Client: How does a binder grip a surface where acidic side chains crowd around greasy ones? Burying carboxylates costs them their water, and my minibinder faces that problem on a bacterial plasmid stabilization system protein.

Target: MTQRYAVLFSCEAEEDLEGLFDHLVECELASAAGDLEEPERALQAIRSAGLFLSHSPFSCRKAGASSFVRELIIPFGAQGYVALFEIVDAATVTIGAVRRQRESDYHR

Starting binder: SMRAEFLEAFRGKTEQEALEIFLRLRREFRRAVRRLYPERGLNEPFSRAMSEFNRAGLAALKRAREAD

Folding the sequences together gives this model.
């Protein structure tokens, strides 16, 4: 039986998403070749990745010592995102932070 | 229409001023939509409303940018 998890965003994770969107709009607007549709696509990619966590949160690599604190790599464009989350109980996953993917994320 | 409201708000504004107006209006809109759909998970009505808002505002920014 495949267990489904409710996937929640913490207040801090929601603020991360707002900051990411604002930054992306600024970047795309500053570039003559900028694509003002890209920031919305990035948000959609991040939220859609949350659907994966509703089924397979334990498939993601651990973020530290706890087996219940993990990170999800979200491929998007030239550089992706990382969502840090906690498997809170048998029915709940909470995303606690979201950031741009960094080169150091490849060494884990 | 929402797009027409954005174009009116951007009238006579520089590109940077219009961006600042858009981002402020987006935060205000998000708060209002959150009150209608307070669930914080994979909340399709909330996400759809924000997507429609963002699309209209960004389209208006693009038109204002191209007019300069």
């Amino acid at each position: 039986m495949t267990q489904r998890y409710a996937v929640l965003f913490s207040c801090e994770a929601e603020e991360d998403l707002e900051g990411l969107f604002d930054h992306l709009v600024e970047c795309e607007l500053a570039s003559a070749a900028g694509d003002l549709e890209e920031p919305e696509r990035a948000l959609q990619a991040i939220r859609s990745a949350g659907l994966f966590l509703s089924h397979s949160p334990f498939s993601c690599r651990k973020a530290g010592a706890s087996s219940f604190v993990r990170e999800l790599i979200i491929p998007f464009g030239a550089q992706g995102y990382v969502a840090l989350f906690e498997i809170v109980d048998a029915a709940t996953v909470t995303i606690g932070a979201v950031r741009r993917q960094r080169e150091s994320d490849y060494h884990r | 229409s929402m797009r027409a409201e954005f174009l009116e708000a951007f009238r006579g504004k520089t590109e940077q001023e219009a961006l600042e107006i858009f981002l402020r209006l987006r935060r205000e809109f998000r708060r209002a939509v959150r009150r209608l759909y307070p669930e914080r998970g994979l909340n399709e009505p909330f996400s759809r409303a924000m997507s429609e808002f963002n699309r209209a505002g960004l389209a208006a920014l693009k038109r204002a940018r191209e007019a300069d």

Consultant: The target's Glu14, Glu18, Asp22 and Glu40 need polar partners, while its Phe21, Val25 and Leu29 offer nonpolar packing. All the structures and binding effects we discuss are computed, not measured. Each mutant is compared with the parent sequence, the best design so far.

Client: Binder Asn54, in helix 3, rests against target Phe21 and hydrogen-bonds to target Glu40. Is predicted binding diminished by N54E?

Consultant: Yes, greatly. No reliable bound arrangement emerges. Probably a carboxylate, replacing a hydrogen-bond donor, repels the target's Glu40.

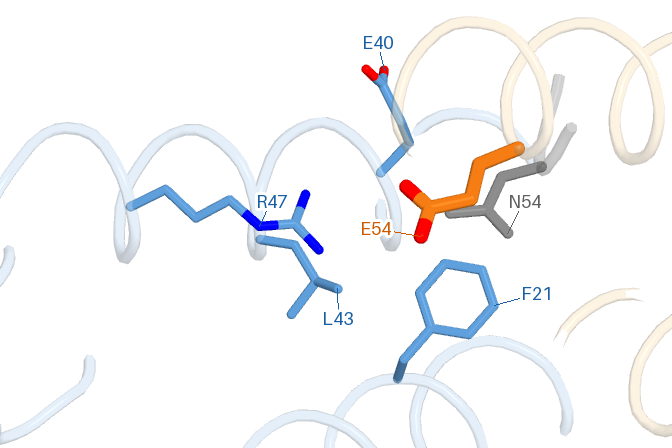
N54E near target Phe21 and Glu40, with the old side chain gray, the new one orange and target residues blue. Dashes in these pictures mark polar contacts in a single prediction; the description keeps to bonds found in a majority of the models.

Client: The binder's loop residue Arg40 grazes the target's Leu8 through Cys11, plus Glu14. Any binding benefit from R40V?

Consultant: No predicted benefit, no harm. Valine skims target Val7 and Leu8, and binder Leu42 gains target Arg47. Trading such faint contacts seems to matter little.

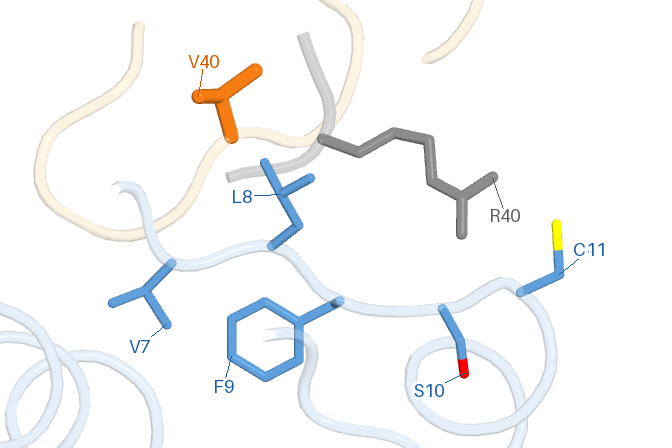
R40V beside target Val7 through Cys11.

Client: Would R40H, at that same lightly touching position, disrupt binding?

Consultant: No, modelled binding looks undisturbed. Histidine brushes target Leu8, Phe9 and Glu14. Binder Leu42 adds a backbone hydrogen bond with target Val7, apparently worth little, and the parent sequence stays.

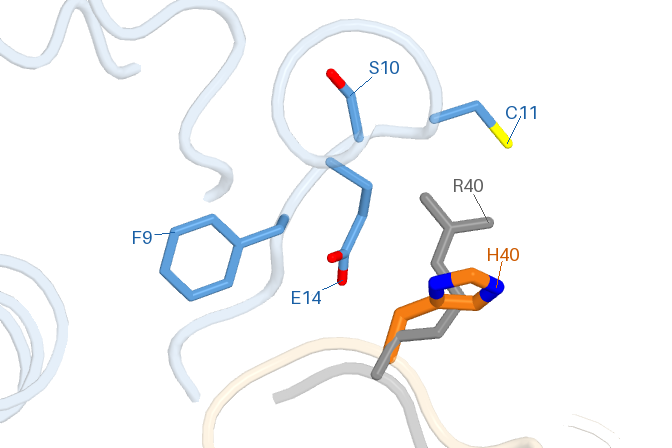
R40H beside target Phe9 and Glu14.

Client: Binder Arg27, in helix 2, grazes target Asp22, and binder Leu42 lies against target Val7 and Leu51. Up, down or flat: how does R27N/R40S/L42N affect binding?

Consultant: Down, by prediction. Position 27 loses contact, both new loop residues only skim the target, and target Glu40 trades binder Asn54 for a salt bridge with binder Arg55. Losing leucine's nonpolar packing may be responsible, but that swap isn't isolated.

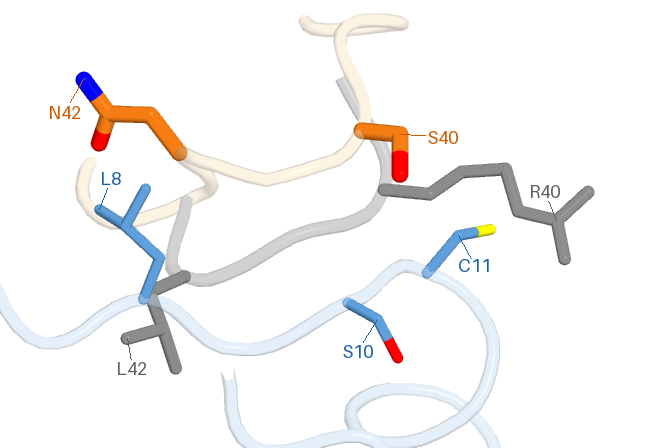
R40S/L42N near target Leu8, Ser10 and Cys11, with the old binder overlaid on the new pose.

Client: Binder Arg55, in helix 3, has no lasting target contact. Does the R55I mutant retain less affinity than the parent sequence?

Consultant: No, it is predicted to hold more, and the swap is kept. Isoleucine only brushes target Glu40, so the contacts don't explain the gain.

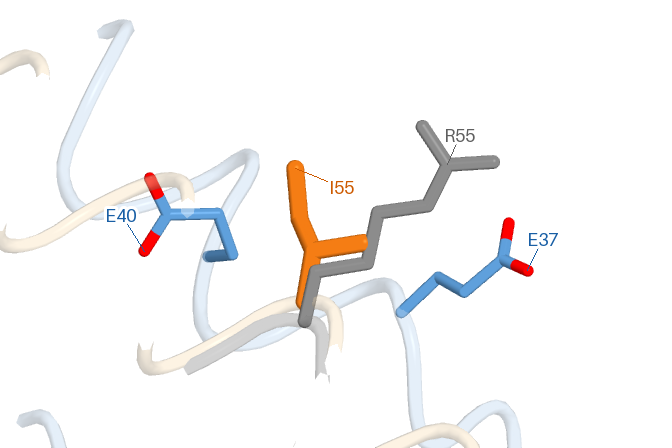
R55I near target Glu37 and Glu40.

Client: Binder Leu23, in helix 2, leans on target Asp22. Is L23K predicted to be an improvement?

Consultant: Yes, and it joins the parent sequence. Lysine keeps that contact and forms a salt bridge with target Glu26. Here, that plausibly outweighs binder Leu19 losing some packing and binder Arg26 losing its bridge to target Asp22.

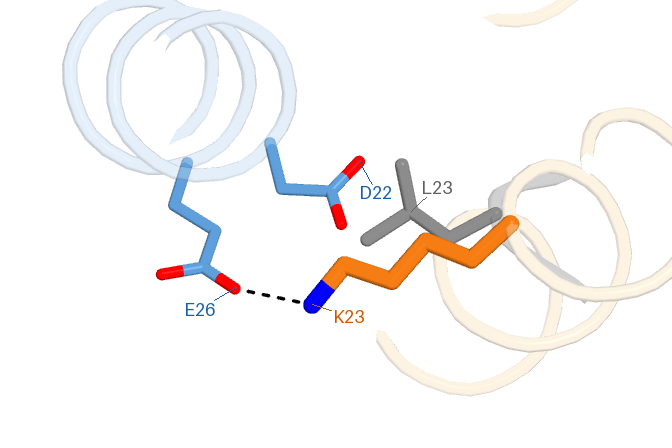
L23K beside target Asp22 and Glu26.

Client: Binder Arg34, in helix 2, forms a salt bridge with target Glu14. Is binding diminished by R34F?

Consultant: Yes, predicted binding falls sharply. Phenylalanine finds no stable partner, and binder Ser47 loses target Arg47. The charge pair probably matters, and a ring cannot replace it.

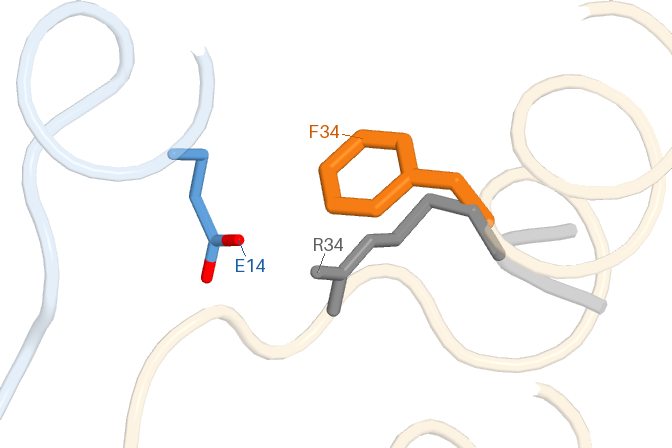
R34F beside target Glu14.

Client: In binder helix 3, Ser51 hydrogen-bonds to target Glu40 and Gln44, Asn54 meets target Phe21 and Glu40, and Leu58 touches target Phe21, Val25 and Leu36. Any benefit from S51R/N54W/L58Y?

Consultant: None. It's a large predicted liability, with no trustworthy pose. Three bulkier side chains may overcrowd this face, though their effects can't be separated.

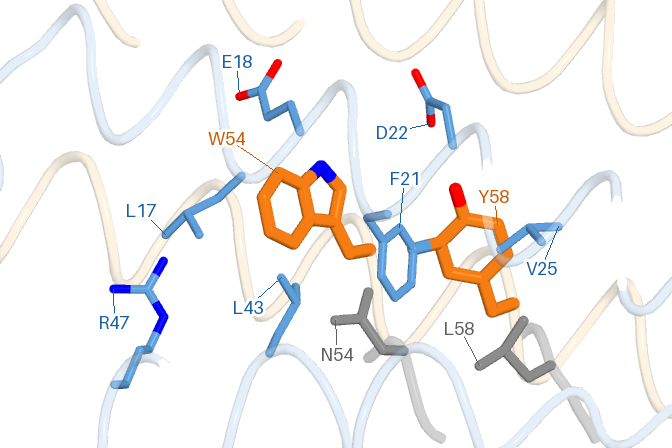
N54W/L58Y near target Phe21, Val25 and Leu43.

Client: Binder Ala18, in helix 2, has no regular partner. In helix 3, binder Ser47 touches target Arg47, while binder Arg65 hydrogen-bonds to the target backbone at Glu28, Leu29 and Ser31. Would A18R/S47I/R65K disrupt binding?

Consultant: No, it enhances predicted binding, and all three swaps carry forward. Binder Arg18 remains unengaged, Ile47 lies against target Arg47, and Lys65 bonds only to target Leu29's backbone. Binder Leu19 and Leu42 gain target Glu26 and Arg47, respectively. Better packing may explain it, but no single swap earns the credit.

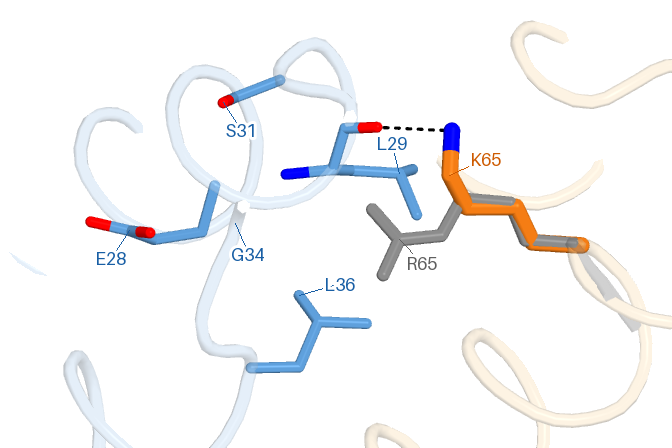
R65K near target Glu28, Leu29 and Ser31.

Client: Binder Leu42 now sits against target Arg47 and Leu51. Up, down or flat for L42M?

Consultant: Flat in the predictions, so leucine stays. Methionine keeps both contacts, though binder Arg40 loses target Cys11. Either greasy side chain seems adequate.

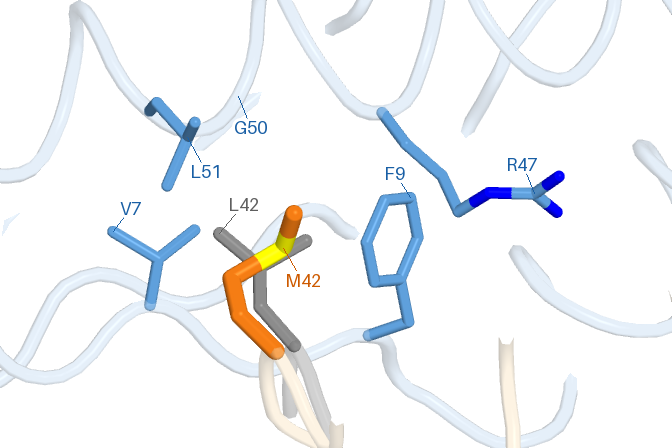
L42M near target Arg47 and Leu51.

Client: Binder Lys23 now touches just target Asp22. Does reverting it with K23L leave less affinity?

Consultant: No, computed affinity is about the same, and lysine stays. Leucine makes the same contact. The bridge to target Glu26 is already absent from this parent sequence, which may explain why lysine's earlier advantage fades.

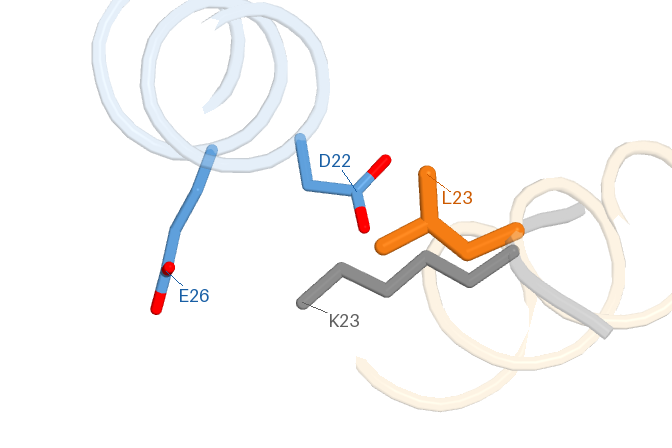
K23L beside target Asp22 and Glu26.

Client: Binder Glu15, in helix 2, and Lys65 both contact target Leu29, while binder Lys23 meets target Asp22. Is E15M/K23Y/K65N a predicted improvement?

Consultant: No, a long step backward. Methionine keeps target Leu29, binder Leu61 joins it, and tyrosine hydrogen-bonds to target Glu26 and Asp22's backbone. Asparagine loses lysine's backbone bond, perhaps through shorter reach, but any of the swaps could be responsible.

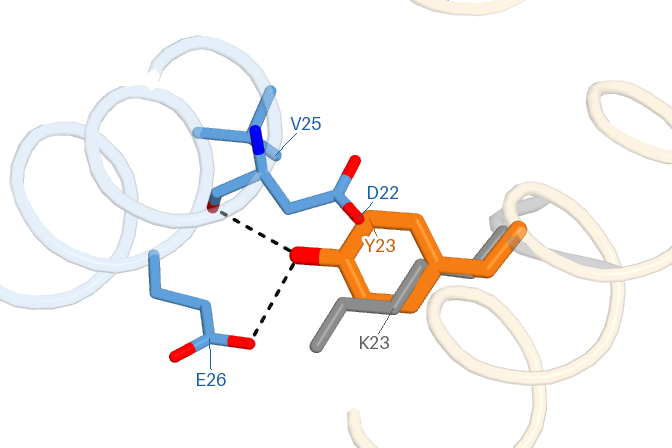
K23Y near target Asp22, Val25 and Glu26.

Client: Binder Leu58 nestles against target Phe21 and Val25. Is binding diminished by L58F?

Consultant: Yes, the predicted loss is large. The ring touches target Val25 and Leu36 but leaves Phe21, and binder Leu19 and Arg40 lose target Leu29 and Glu14, respectively. Its bulk may shift the whole binder.

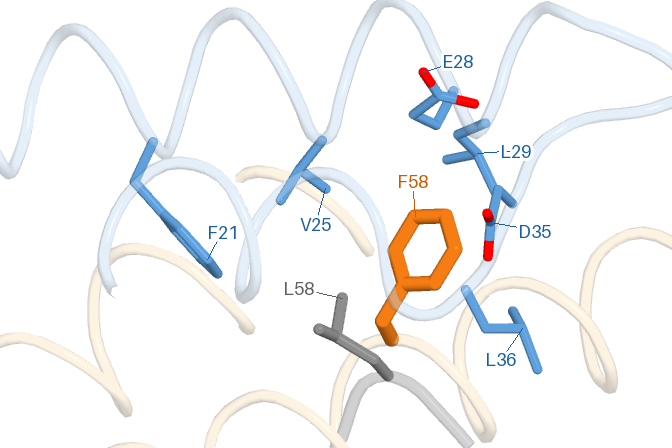
L58F among target Phe21, Val25 and Leu36.

Client: Binder Arg26, in helix 2, pairs with target Glu18 and lies on target Phe21. Any benefit from R26K?

Consultant: None, it's a predicted liability. Lysine keeps both partners and adds a bridge to target Asp22, yet binder Leu19 and Arg40 lose some packing. Arginine's length and flat tip may matter beyond its charge.

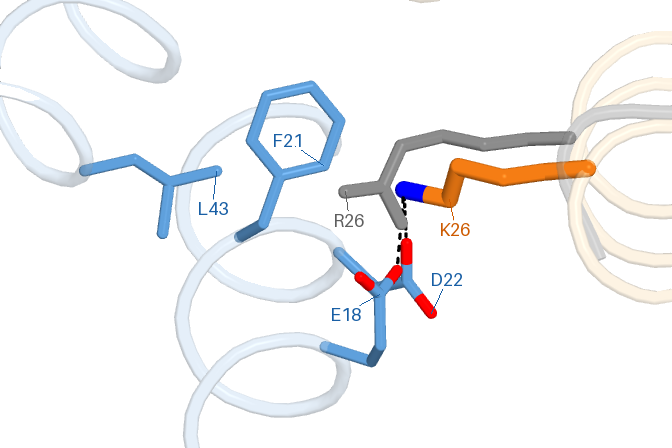
R26K near target Glu18, Phe21 and Asp22.

Client: Binder Arg40 now bridges to target Glu14, touches target Cys11 and shares a backbone hydrogen bond with target Phe9. Binder Ile55 skims target Glu40, and binder Leu58 covers target Phe21 and Val25. Would R40V/I55H/L58I disrupt binding?

Consultant: Yes, modelled binding is badly disrupted. Valine meets only target Leu8, histidine hydrogen-bonds to target Glu37 and touches Glu40, and isoleucine adds target Leu36. Losing binder Ile55 or reshaping position 58 could contribute, but the cause is unresolved.

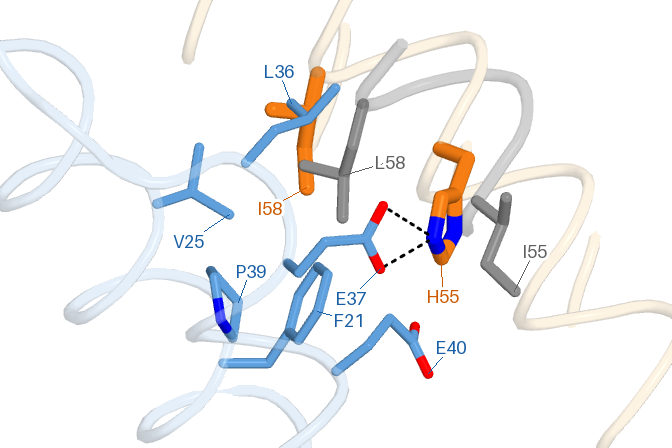
I55H/L58I near target Phe21, Val25, Glu37 and Glu40.

Client: Binder Gly41, in the loop, grazes target Val7 and Leu8, and binder Arg26 and Arg40 bridge to target Glu18 and Glu14. Up, down or flat for R26K/R40F/G41I?

Consultant: Far down, as computed. Lysine bridges to target Glu18 and Asp22, and both new loop residues lean on target Leu8, without the bridge to Glu14. R26K is unfavorable alone, and replacing flexible glycine may add strain.

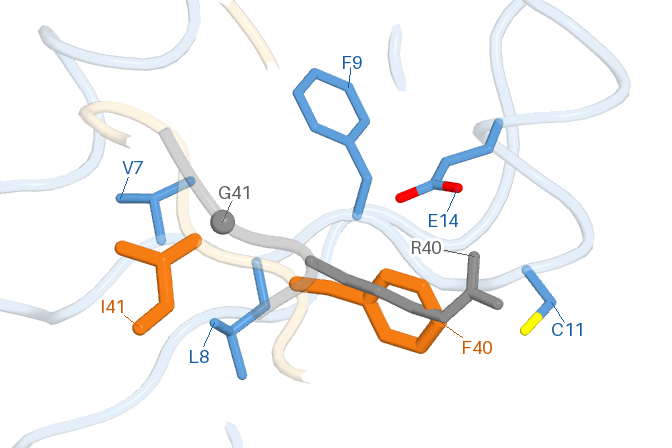
R40F/G41I near target Leu8, Phe9 and Glu14.

Client: With binder Arg40 engaging target Phe9, Cys11 and Glu14, does the R40S mutant retain less affinity?

Consultant: No, expected affinity is about equal, and arginine stays. Serine hydrogen-bonds to target Phe9's backbone, and binder Leu42 gains packing on that residue, perhaps offsetting the lost salt bridge.

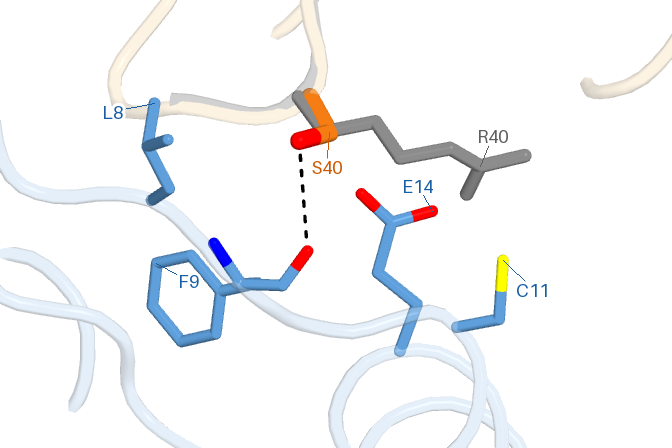
R40S beside target Phe9, Cys11 and Glu14.

Client: Binder Ala4, in helix 1, makes no sustained target contact. Is A4R a predicted improvement?

Consultant: No, roughly equal, so it isn't kept. Arginine finds no partner either, presumably being too far away.

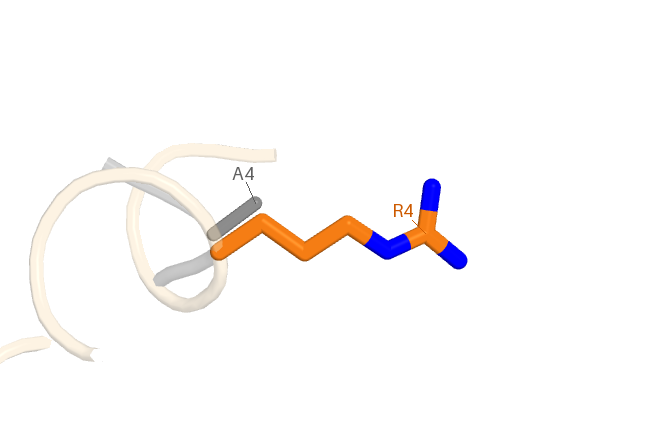
A4R, with no target residue close enough to draw.

Client: Which design ranks highest overall?

Consultant: The one carrying A18R/L23K/S47I/R55I/R65K. Its predicted binding is far better than the starting binder's, and its interface is modelled with confidence.

Final binder: SMRAEFLEAFRGKTEQERLEIFKRLRREFRRAVRRLYPERGLNEPFIRAMSEFNIAGLAALKRAKEAD

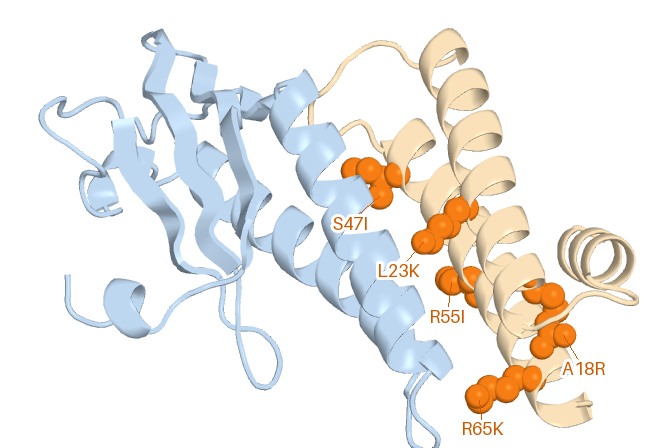
The final complex, with the target pale blue, the binder pale orange and side chains that differ from the start as orange spheres.

Client: What does this target want from a binder?

Consultant: The predictions favor arginines at binder positions 26, 30 and 34, facing target Glu14 and Glu18, although position 30 is never varied. Alongside them, binder Leu19, Phe22 and Leu58 cover the target's Phe21, Val25 and Leu29 patch, and the small polar Ser51 and Asn54 hydrogen-bond to target Glu40. Binder position 42 suits leucine or methionine, and 55 prefers isoleucine to arginine for unclear reasons. Binder Lys23 helps in one setting only, Arg18, Ile47 and Lys65 are supported as a group, and position 40 tolerates several side chains.

The predictions argue against an acid at binder position 54, phenylalanine at 34 or 58, lysine at 26, and enlarging 51, 54 and 58 together. On this surface, fit appears to matter along with charge.